The target is bacterial translation initiation factor IF-3: MPARDHSKGETLGRRFRGKVRPEAPEHRVNGRIRFPQIRVISPEGEALGVMSPDEGRAAARQHGLDLVEVSPHARPPVCRIMDYGRFKYDRKKQKSAAKSNQPSMKTVQMRPKTDDHDLETKLSRARKFLERGDKVKIVMRMRGRERAYPERWIEMMREHFHDTLANFGRIASKPSQQGRVISMVVEPA

The starting design is an 85-residue minibinder: SFLENLADNVFGDPKEGEKLYKEFDKKVKELKKKGFSLEEIGVILWNRIEKVLEKKKKEFGRSPKEQVDLIMETSYQFHFWLSEQ

The two are predicted to dock like this:
């Protein structure tokens, strides 16, 4: 019974452990979608409703695209109509390089009355995102009395861009108000 | 990573991202002790994430396309993170 000598599992255990670092799991696509009911979203993000996978695939075929299970943990699972091959290509490219056809957008929050130190930190973060090739949405949420002066905060946001970010990006969306929120989008230069 | 996605894309604030991440890390351990499967845990925690994503959509004025792209990325990072638990 020599099995004791050849069964020192430390070698096998380490070899099995050392090879486990898989890429992120692939999405279920088209015929691999299993739930009898799914929520389907258009490429633009519009809800198309809850339907069967057969109906979802038919809708995707009408667009010439794929049906992709994007939220497998939702109930019902959420599926999106999209070009999955293009998505995988763009995602792989984004991980190794700065550019993608599916823009990555980072968010930087600030307050109208952010102190100079905190403001400098947030704008530095925005600069770093732009240097990496990301778009940045700068969001300023007004509260209380601040809501009486939206144009003051819009101008302040322009000044922040001009003073700090203009060498690293350009305005893709001008500072504007939606309710309590003033936001702008800056894209890399 | 799931933590970076929460911090940089969902919340736009590292403190808020870390807070939810730590909540999830603790909750997975608790639910595993109670005998929940990873599939059941995934549904529970995703319900929490969906509510956050909807709230932040309104707070940040995200377009439908921006929101769908973010949901897809968040779900992908969450699914991968969960599979490693």
């Amino acid at each position: 019974m020599p099995a004791r000598d050849h069964s020192k599992g430390e070698t096998l255990g380490r070899r099995f452990r050392g090879k486990v670092r898989p890429e992120a799991p692939e999405h279920r696509v088209n015929g691999r979608i299993r739930f009898p009911q799914i929520r389907v979203i258009s490429p633009e993000g519009e809800a198309l409703g809850v339907m069967s996978p057969d109906e979802g695939r038919a809708a995707a075929r009408q667009h010439g695209l794929d049906l992709v299970e994007v939220s497998p943990h939702a109930r019902p699972p959420v599926c999106r109509i999209m070009d999955y091959g293009r998505f995988k290509y763009d995602r792989k490219k984004q991980k190794s390089a700065a550019k993608s056809n599916q823009p990555s957008m980072k968010t930087v929050q600030m307050r109208p009355k952010t102190d100079d130190h905190d403001l400098e930190t947030k704008l530095s973060r925005a600069r770093k995102f732009l240097e990496r090739g990301d778009k940045v949405k700068i969001v300023m949420r007004m509260r209380g009395r601040e809501r009486a002066y939206p144009e003051r905060w819009i101008e302040m946001m322009r000044e922040h861009f001009h003073d700090t970010l203009a060498n690293f990006g350009r305005i893709a969306s001008k500072p504007s108000q939606q309710g309590r929120v003033i936001s702008m989008v800056v894209e890399p230069a | 990573s799931f933590l970076e996605n929460l911090a940089d894309n969902v919340f736009g604030d590292p403190k808020e991202g870390e807070k939810l991440y730590k909540e999830f890390d603790k909750k997975v351990k608790e639910l595993k002790k109670k005998g929940f499967s990873l599939e059941e845990i995934g549904v529970i925690l995703w319900n929490r994430i969906e509510k956050v994503l909807e709230k932040k959509k309104k707070e940040f004025g995200r377009s439908p396309k921006e929101q769908v792209d973010l949901i897809m990325e968040t779900s992908y990072q969450f699914h991968f993170w969960l599979s490693e638990q």

The site spans strands, loops and helices of the target. Helix 4 of the binder lies across a patch that includes target Val70, Met82 and Phe87, and forms salt bridges with target Arg80 and Arg91. Helix 3 meets the target loop bearing His73 and Arg75. Helix 1, the end of helix 3 and the loop after it reach the target strands bearing Thr107, Gln109 and Lys137.

All structures here are predicted, and the outcomes are computed from their interfaces rather than measured. Each mutant is built on and compared with the baseline, the best design so far, and replaces it only by ranking higher.

What happens when Y76E puts an acid in place of an aromatic ring on helix 4?

Result: Y76E ranks lower. Binder Tyr76 rests against target Ala24 and Pro25, whereas the glutamate touches target His27 and pairs with target Arg91. Binder Glu73 loses its own salt bridge to that arginine, so the mutant appears to give up ring packing merely to exchange one ion pair for another.

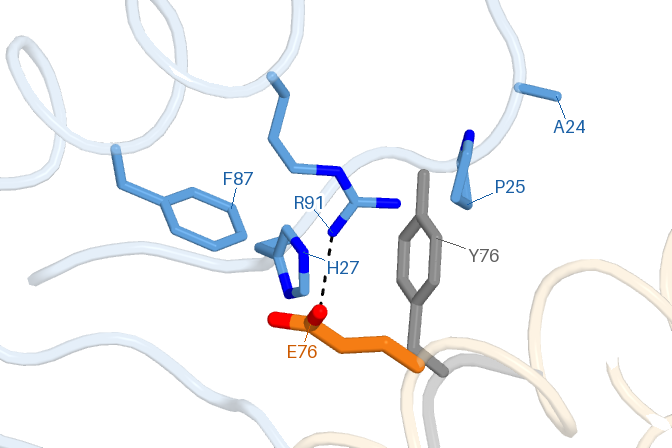
Y76E is shown with the old side chain gray, the new one orange, and target Ala24, Pro25, His27 and Arg91 blue. Each close-up shows one of several predicted models, with close polar atoms joined by dashes; a bond that most other predictions lack is treated as absent in the text.

How does the binder fare with two new tyrosines, V43Y on helix 3 and L82Y on helix 4?

Result: Predicted binding is greatly reduced. In the baseline, binder Val43 lies against target Arg75, and binder Leu82 grazes target His73. The mutant cannot be placed reliably on the target. Added bulk beside this loop may be responsible, but neither mutation can be singled out.

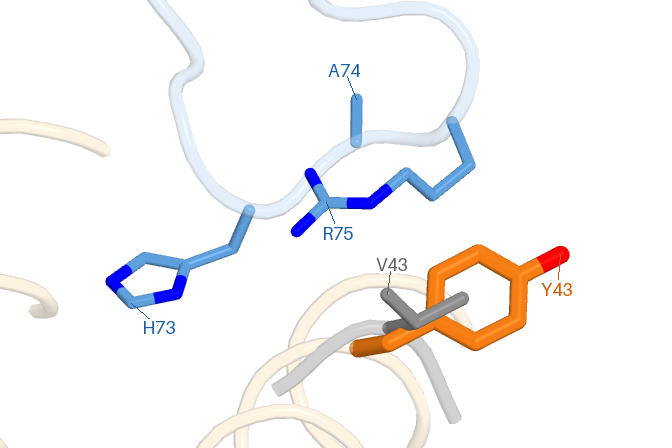
V43Y is shown beside target His73, Ala74 and Arg75.

What follows from combining E73Y and Y76F on helix 4?

Result: The pair ranks worse. Binder position 73 trades its salt bridge with target Arg91 for packing against target Asn101, Gln102 and Pro103. The ring at binder position 76 leaves target Ala24 and Pro25 for Asn101. Binder Pro64 and Lys65 also lose contacts with target Gly45 and Glu44, which suggests that the whole helix sits differently.

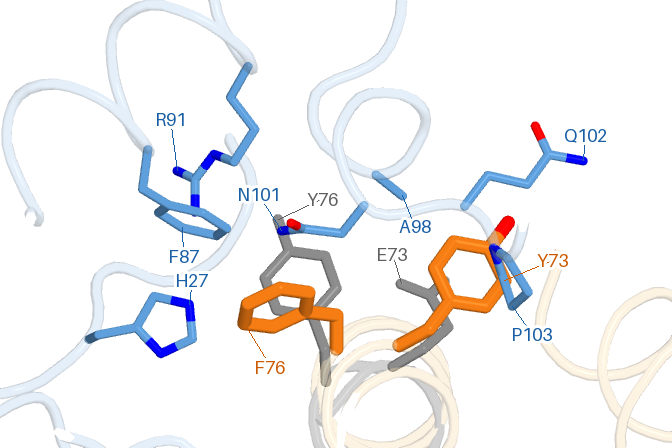
E73Y and Y76F appear with target Arg91, Asn101, Gln102 and Pro103.

What does G42N do by adding a side chain to helix 3?

Result: G42N ranks far lower. Binder Gly42 makes only glancing contact with target His73, yet asparagine leaves the complex without a dependable predicted arrangement. Glycine's value may lie in the room it leaves for the target loop.

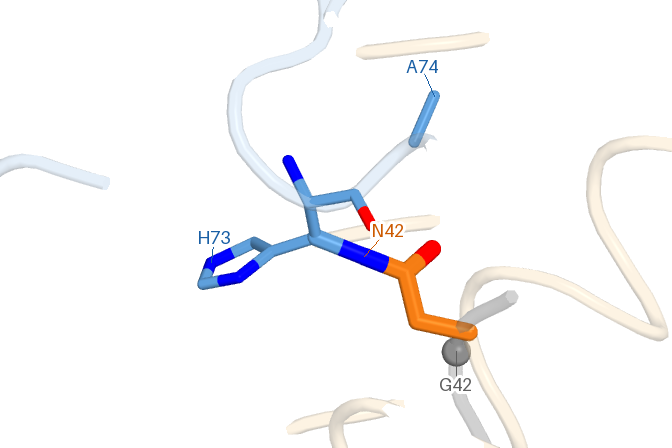
G42N is shown near target His73 and Ala74.

What is the effect of trimming a helix 4 side chain with V68A?

Result: Predicted binding is improved, and V68A enters the baseline. Binder Val68 touches target Ile41, Gly45 and Arg80, while alanine keeps only Arg80. Binder Lys65 gains packing against target Glu44, although binder Phe60 loses a backbone hydrogen bond to target Lys137. The smaller residue may let the helix settle more comfortably, and alanine also favors helical structure more than valine does.

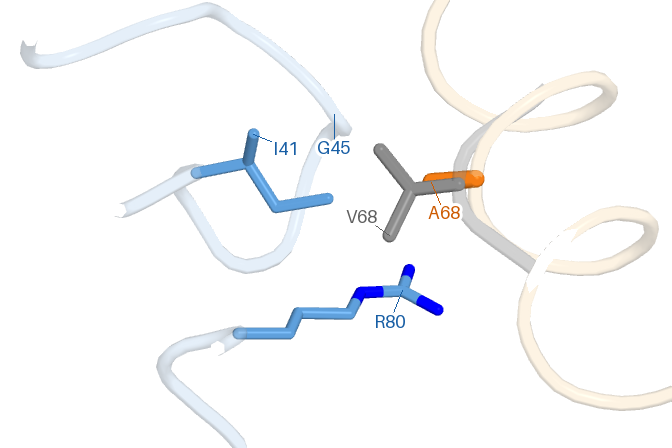
V68A appears among target Ile41, Gly45 and Arg80.

How does G61Y, in the loop between helices 3 and 4, compare?

Result: This mutant ranks lower. The backbone of binder Gly61 hydrogen-bonds to target Lys137, whereas tyrosine leans on target Gln178 instead. Binder Arg62 also loses its hydrogen bond to target Thr107. Glycine probably permits a turn that presents these polar groups well.

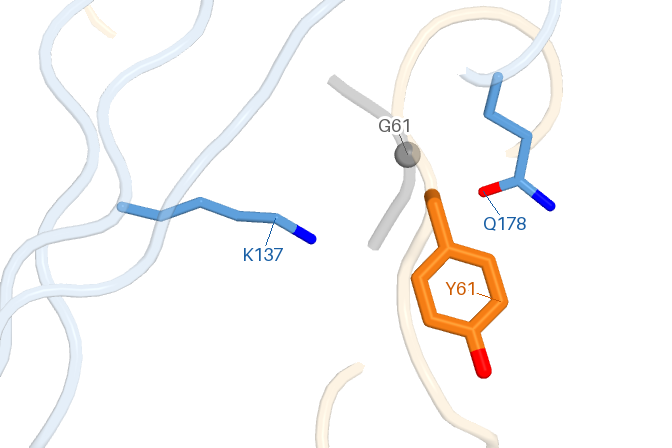
G61Y is shown with target Lys137 and Gln178.

What if E16D shortens an acid on helix 2 while E73R reverses a charge on helix 4?

Result: Predicted binding is reduced. Binder position 16 loses its faint contact with target Gln109. Binder Arg73 hydrogen-bonds to the backbone of target Pro103 in place of the salt bridge to Arg91, and the bridge between binder Glu59 and target Arg141 also disappears. A positive charge near target Arg91 is plausibly unfavorable, though this mutant does not separate the two mutations.

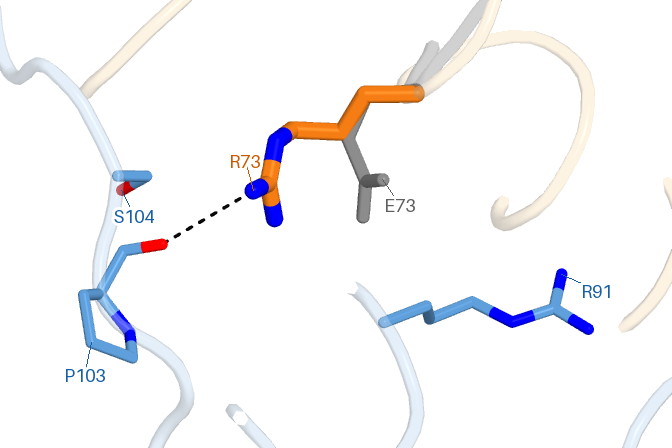
E73R appears with target Arg91, Pro103 and Ser104.

Where does a mutant carrying V43Q on helix 3 and K65V on helix 4 rank?

Result: It ranks about level, so neither mutation is kept. Binder Gln43 still lies against target Arg75. Binder Val65 retains both the packing and the backbone hydrogen bond with target Glu44, so these contacts do not require lysine. Removing the positive charge near target Arg80 brings no evident net benefit in this pairing.

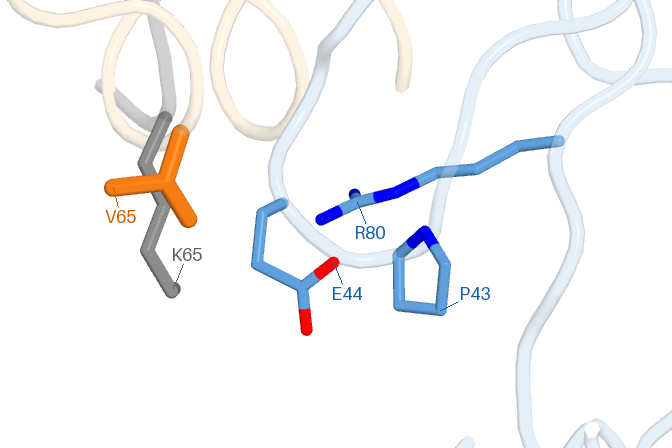
K65V is shown beside target Pro43, Glu44 and Arg80.

What comes of making D69W and Y76H together on helix 4?

Result: The mutant ranks far worse. Binder Asp69 pairs with target Arg80, whereas tryptophan gives up that bridge and touches target Ser104. Binder Tyr76, which in this baseline contacts target Ala24, His27 and Arg91, becomes a histidine that keeps only Arg91. The backbone bond from binder Lys65 to target Glu44 is lost too. Both the missing charge pair and the reduced ring packing could contribute.

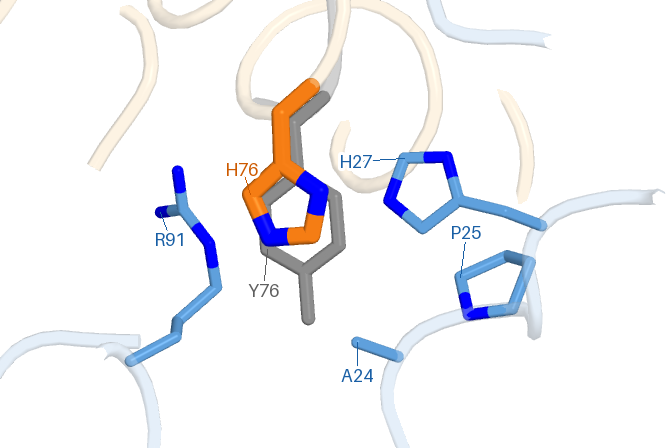
Y76H appears with target Ala24, Pro25, His27 and Arg91.

How does helix 3 respond to the hydrophobic mutation G42L?

Result: Predicted binding falls sharply. Where binder Gly42 just brushes target His73, leucine yields no trustworthy placement of the binder. Since polar asparagine and nonpolar leucine fare alike, lack of space is a likelier explanation than polarity.

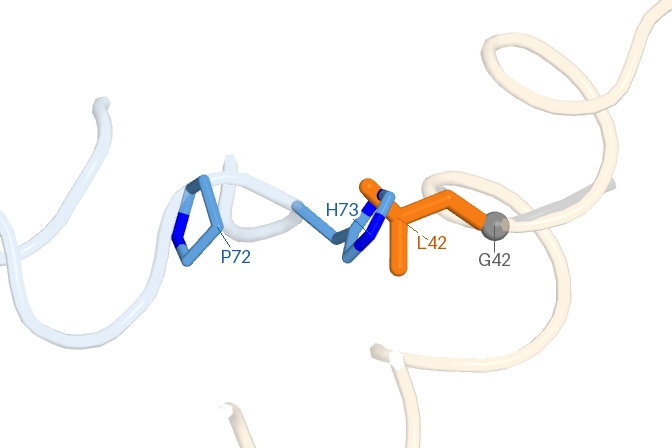
G42L is overlaid on the earlier design's pose, beside target Pro72 and His73.

What does P64L change near the start of helix 4?

Result: Predicted binding is essentially unchanged, and proline stays. Leucine covers the same target residues, Gly45 and Glu46, while binder Phe60 regains its backbone bond to target Lys137. Either nonpolar side chain seems adequate against this loop.

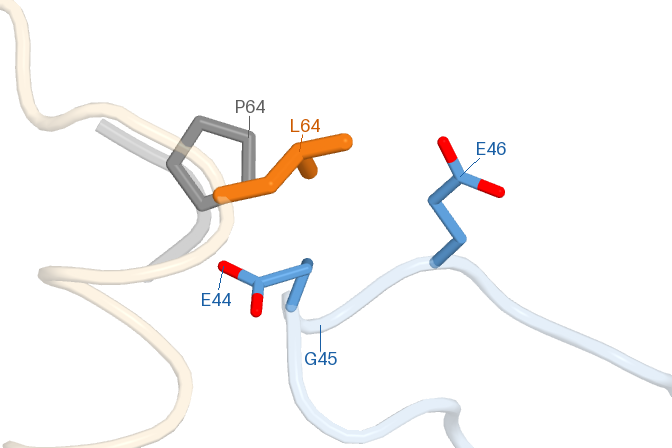
P64L is shown against target Glu44, Gly45 and Glu46.

What happens when E73N replaces a helix 4 acid with a neutral amide?

Result: E73N ranks about the same and is not adopted. The salt bridge to target Arg91 goes, and the asparagine scarcely reaches target Asn101. Binder Tyr76 gains a hydrogen bond to target Arg91, which may compensate. Loss of this bridge alone therefore seems insufficient to explain the earlier mutants involving position 73.

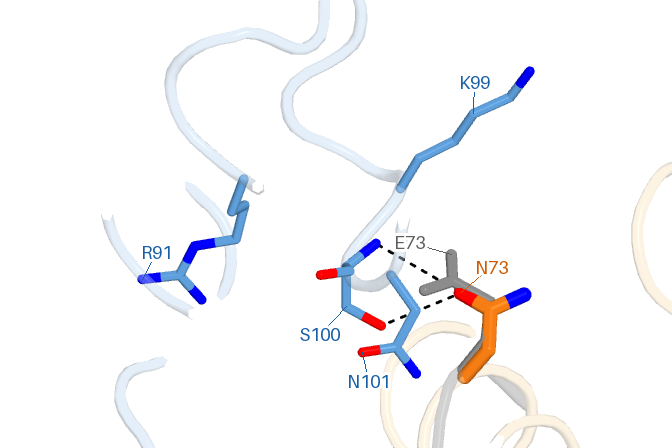
E73N appears with target Arg91, Lys99, Ser100 and Asn101.

How does V43H on helix 3 affect the ranking?

Result: The ranking holds steady, and valine remains. Histidine preserves the contact with target Arg75 and adds a hydrogen bond to the backbone of target His73. A new hydrogen bond need not be a net gain, perhaps because its partners must give up bonds to water.

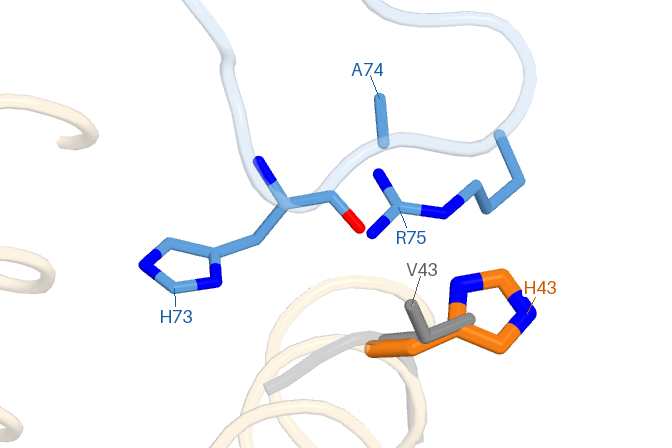
V43H is shown near target His73, Ala74 and Arg75.

What does M72I, an exchange of hydrophobic residues midway along helix 4, produce?

Result: M72I ranks lower. Binder Met72 nestles among target His27, Val70, Met82 and Phe87. Isoleucine keeps the last three but touches target Arg80 instead of His27. The longer, more flexible methionine probably fits this patch better than a side chain that branches close to the backbone.

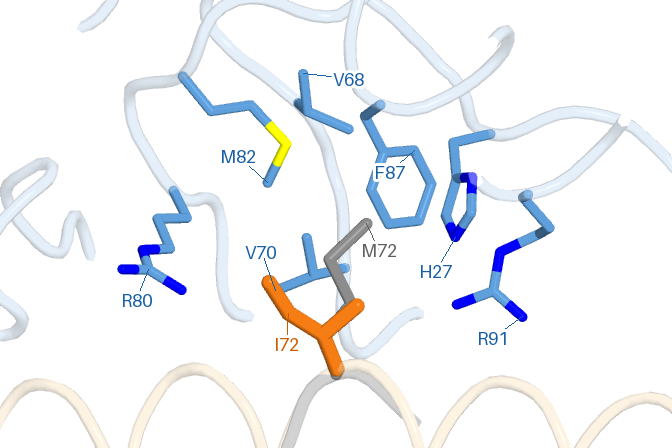
M72I appears among target His27, Val70, Arg80, Met82 and Phe87.

What if K65R swaps one positive side chain for another on helix 4?

Result: Predicted binding is greatly reduced. Binder Lys65 packs against and shares a backbone hydrogen bond with target Glu44, close to target Arg80. With arginine, the prediction settles on no reliable complex. Valine is tolerated here alongside V43Q, so the trouble may be a bulkier positive group near target Arg80, though no contacts are available to confirm this.

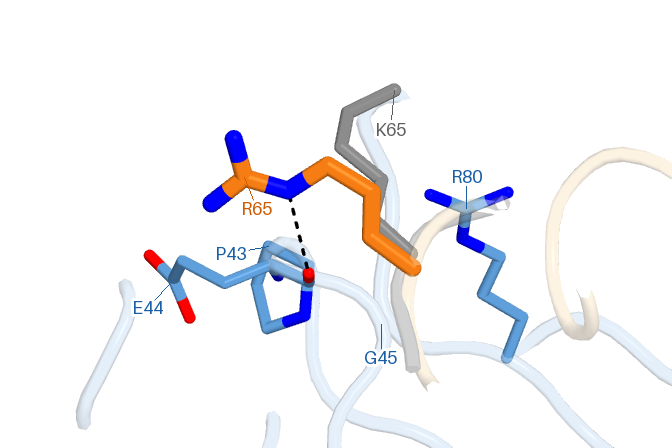
K65R is shown with target Glu44, Gly45 and Arg80.

How do N5F on helix 1 and S63T in the loop before helix 4 fare together?

Result: The pair ranks higher, and both mutations join the baseline. Neither position holds a consistent contact with the target before or after. Elsewhere, binder Asn9 gains a hydrogen bond to the backbone of target Met105, and binder Ser75 loses packing against target Ser71. The contacts do not clearly explain the gain, and neither mutation can be credited alone.

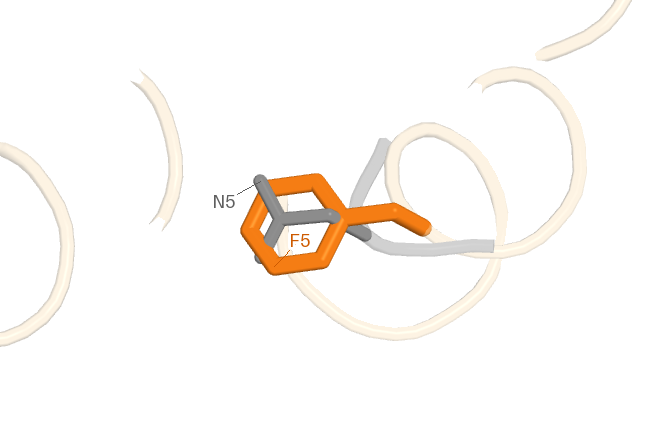
N5F is shown with no target residue near enough to draw.

What is the effect of moving a side-chain branch with I71L on helix 4?

Result: I71L ranks better and is carried forward. Binder Ile71 only skims target Ser71, whereas leucine packs against target Val78. This hydrophobic contact plausibly outweighs the loss of a hydrogen bond between binder His79 and target His73.

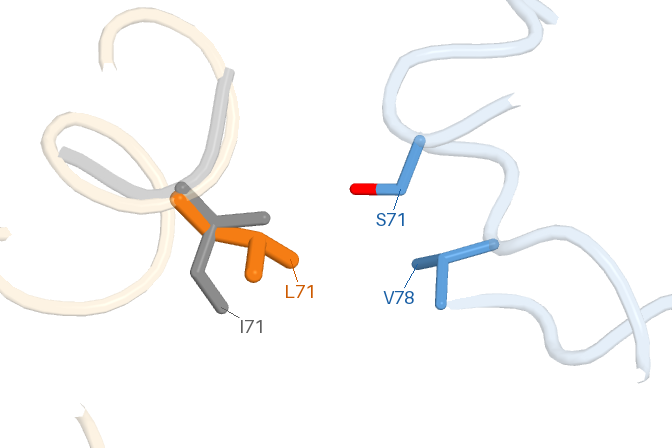
I71L appears beside target Ser71 and Val78.

The best design carries N5F, S63T, V68A and I71L, has a confidently predicted interface, and ranks far higher than the start: SFLEFLADNVFGDPKEGEKLYKEFDKKVKELKKKGFSLEEIGVILWNRIEKVLEKKKKEFGRTPKEQADLLMETSYQFHFWLSEQ

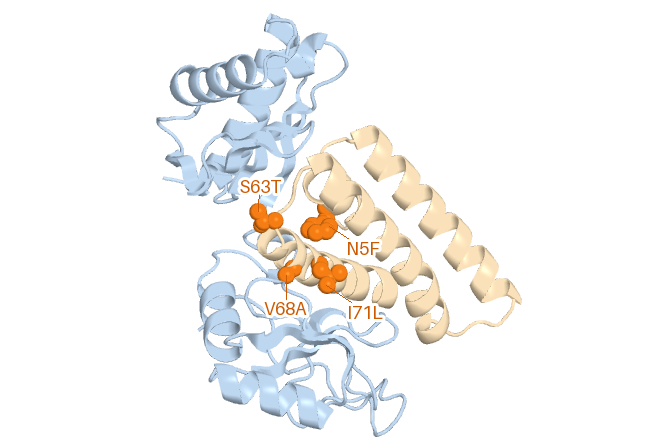
The whole final complex is shown with the target pale blue, the binder pale orange, and side chains that differ from the start as orange spheres.

Against this target, the predictions favor a closely fitted helix 4. On the binder, that means a small alanine at 68, leucine at 71 against target Val78, flexible methionine at 72 in the hydrophobic patch, and tyrosine at 76 against target Pro25 and Arg91. Every mutant that replaces this tyrosine ranks lower, although only Y76E tests it alone. Binder Phe5 and Thr63 are favored as a pair, for unclear reasons.

The modelled interface also meets the target's positive charges with acids: binder Asp8, Glu39, Glu66, Asp69 and Glu73 pair with target Arg125, Arg75, Lys137, Arg80 and Arg91, respectively. The first three are untested, Asp69 is changed only in a double mutant, and Glu73 can give way to asparagine. Binder Trp46 covers the target's His73 loop and binder Phe60 covers target Thr107, Gln109 and Val139, though neither ring is varied.

The predictions leave room for histidine at binder position 43, leucine at 64, and the combination of Gln43 with Val65. They favor keeping glycine at binder positions 42 and 61, where space and backbone shape appear to matter, and avoiding arginine at 65 and isoleucine at 72. They also disfavor paired tyrosines at 43 and 82, and the tested combinations that put tryptophan at 69 or tyrosine or arginine at 73.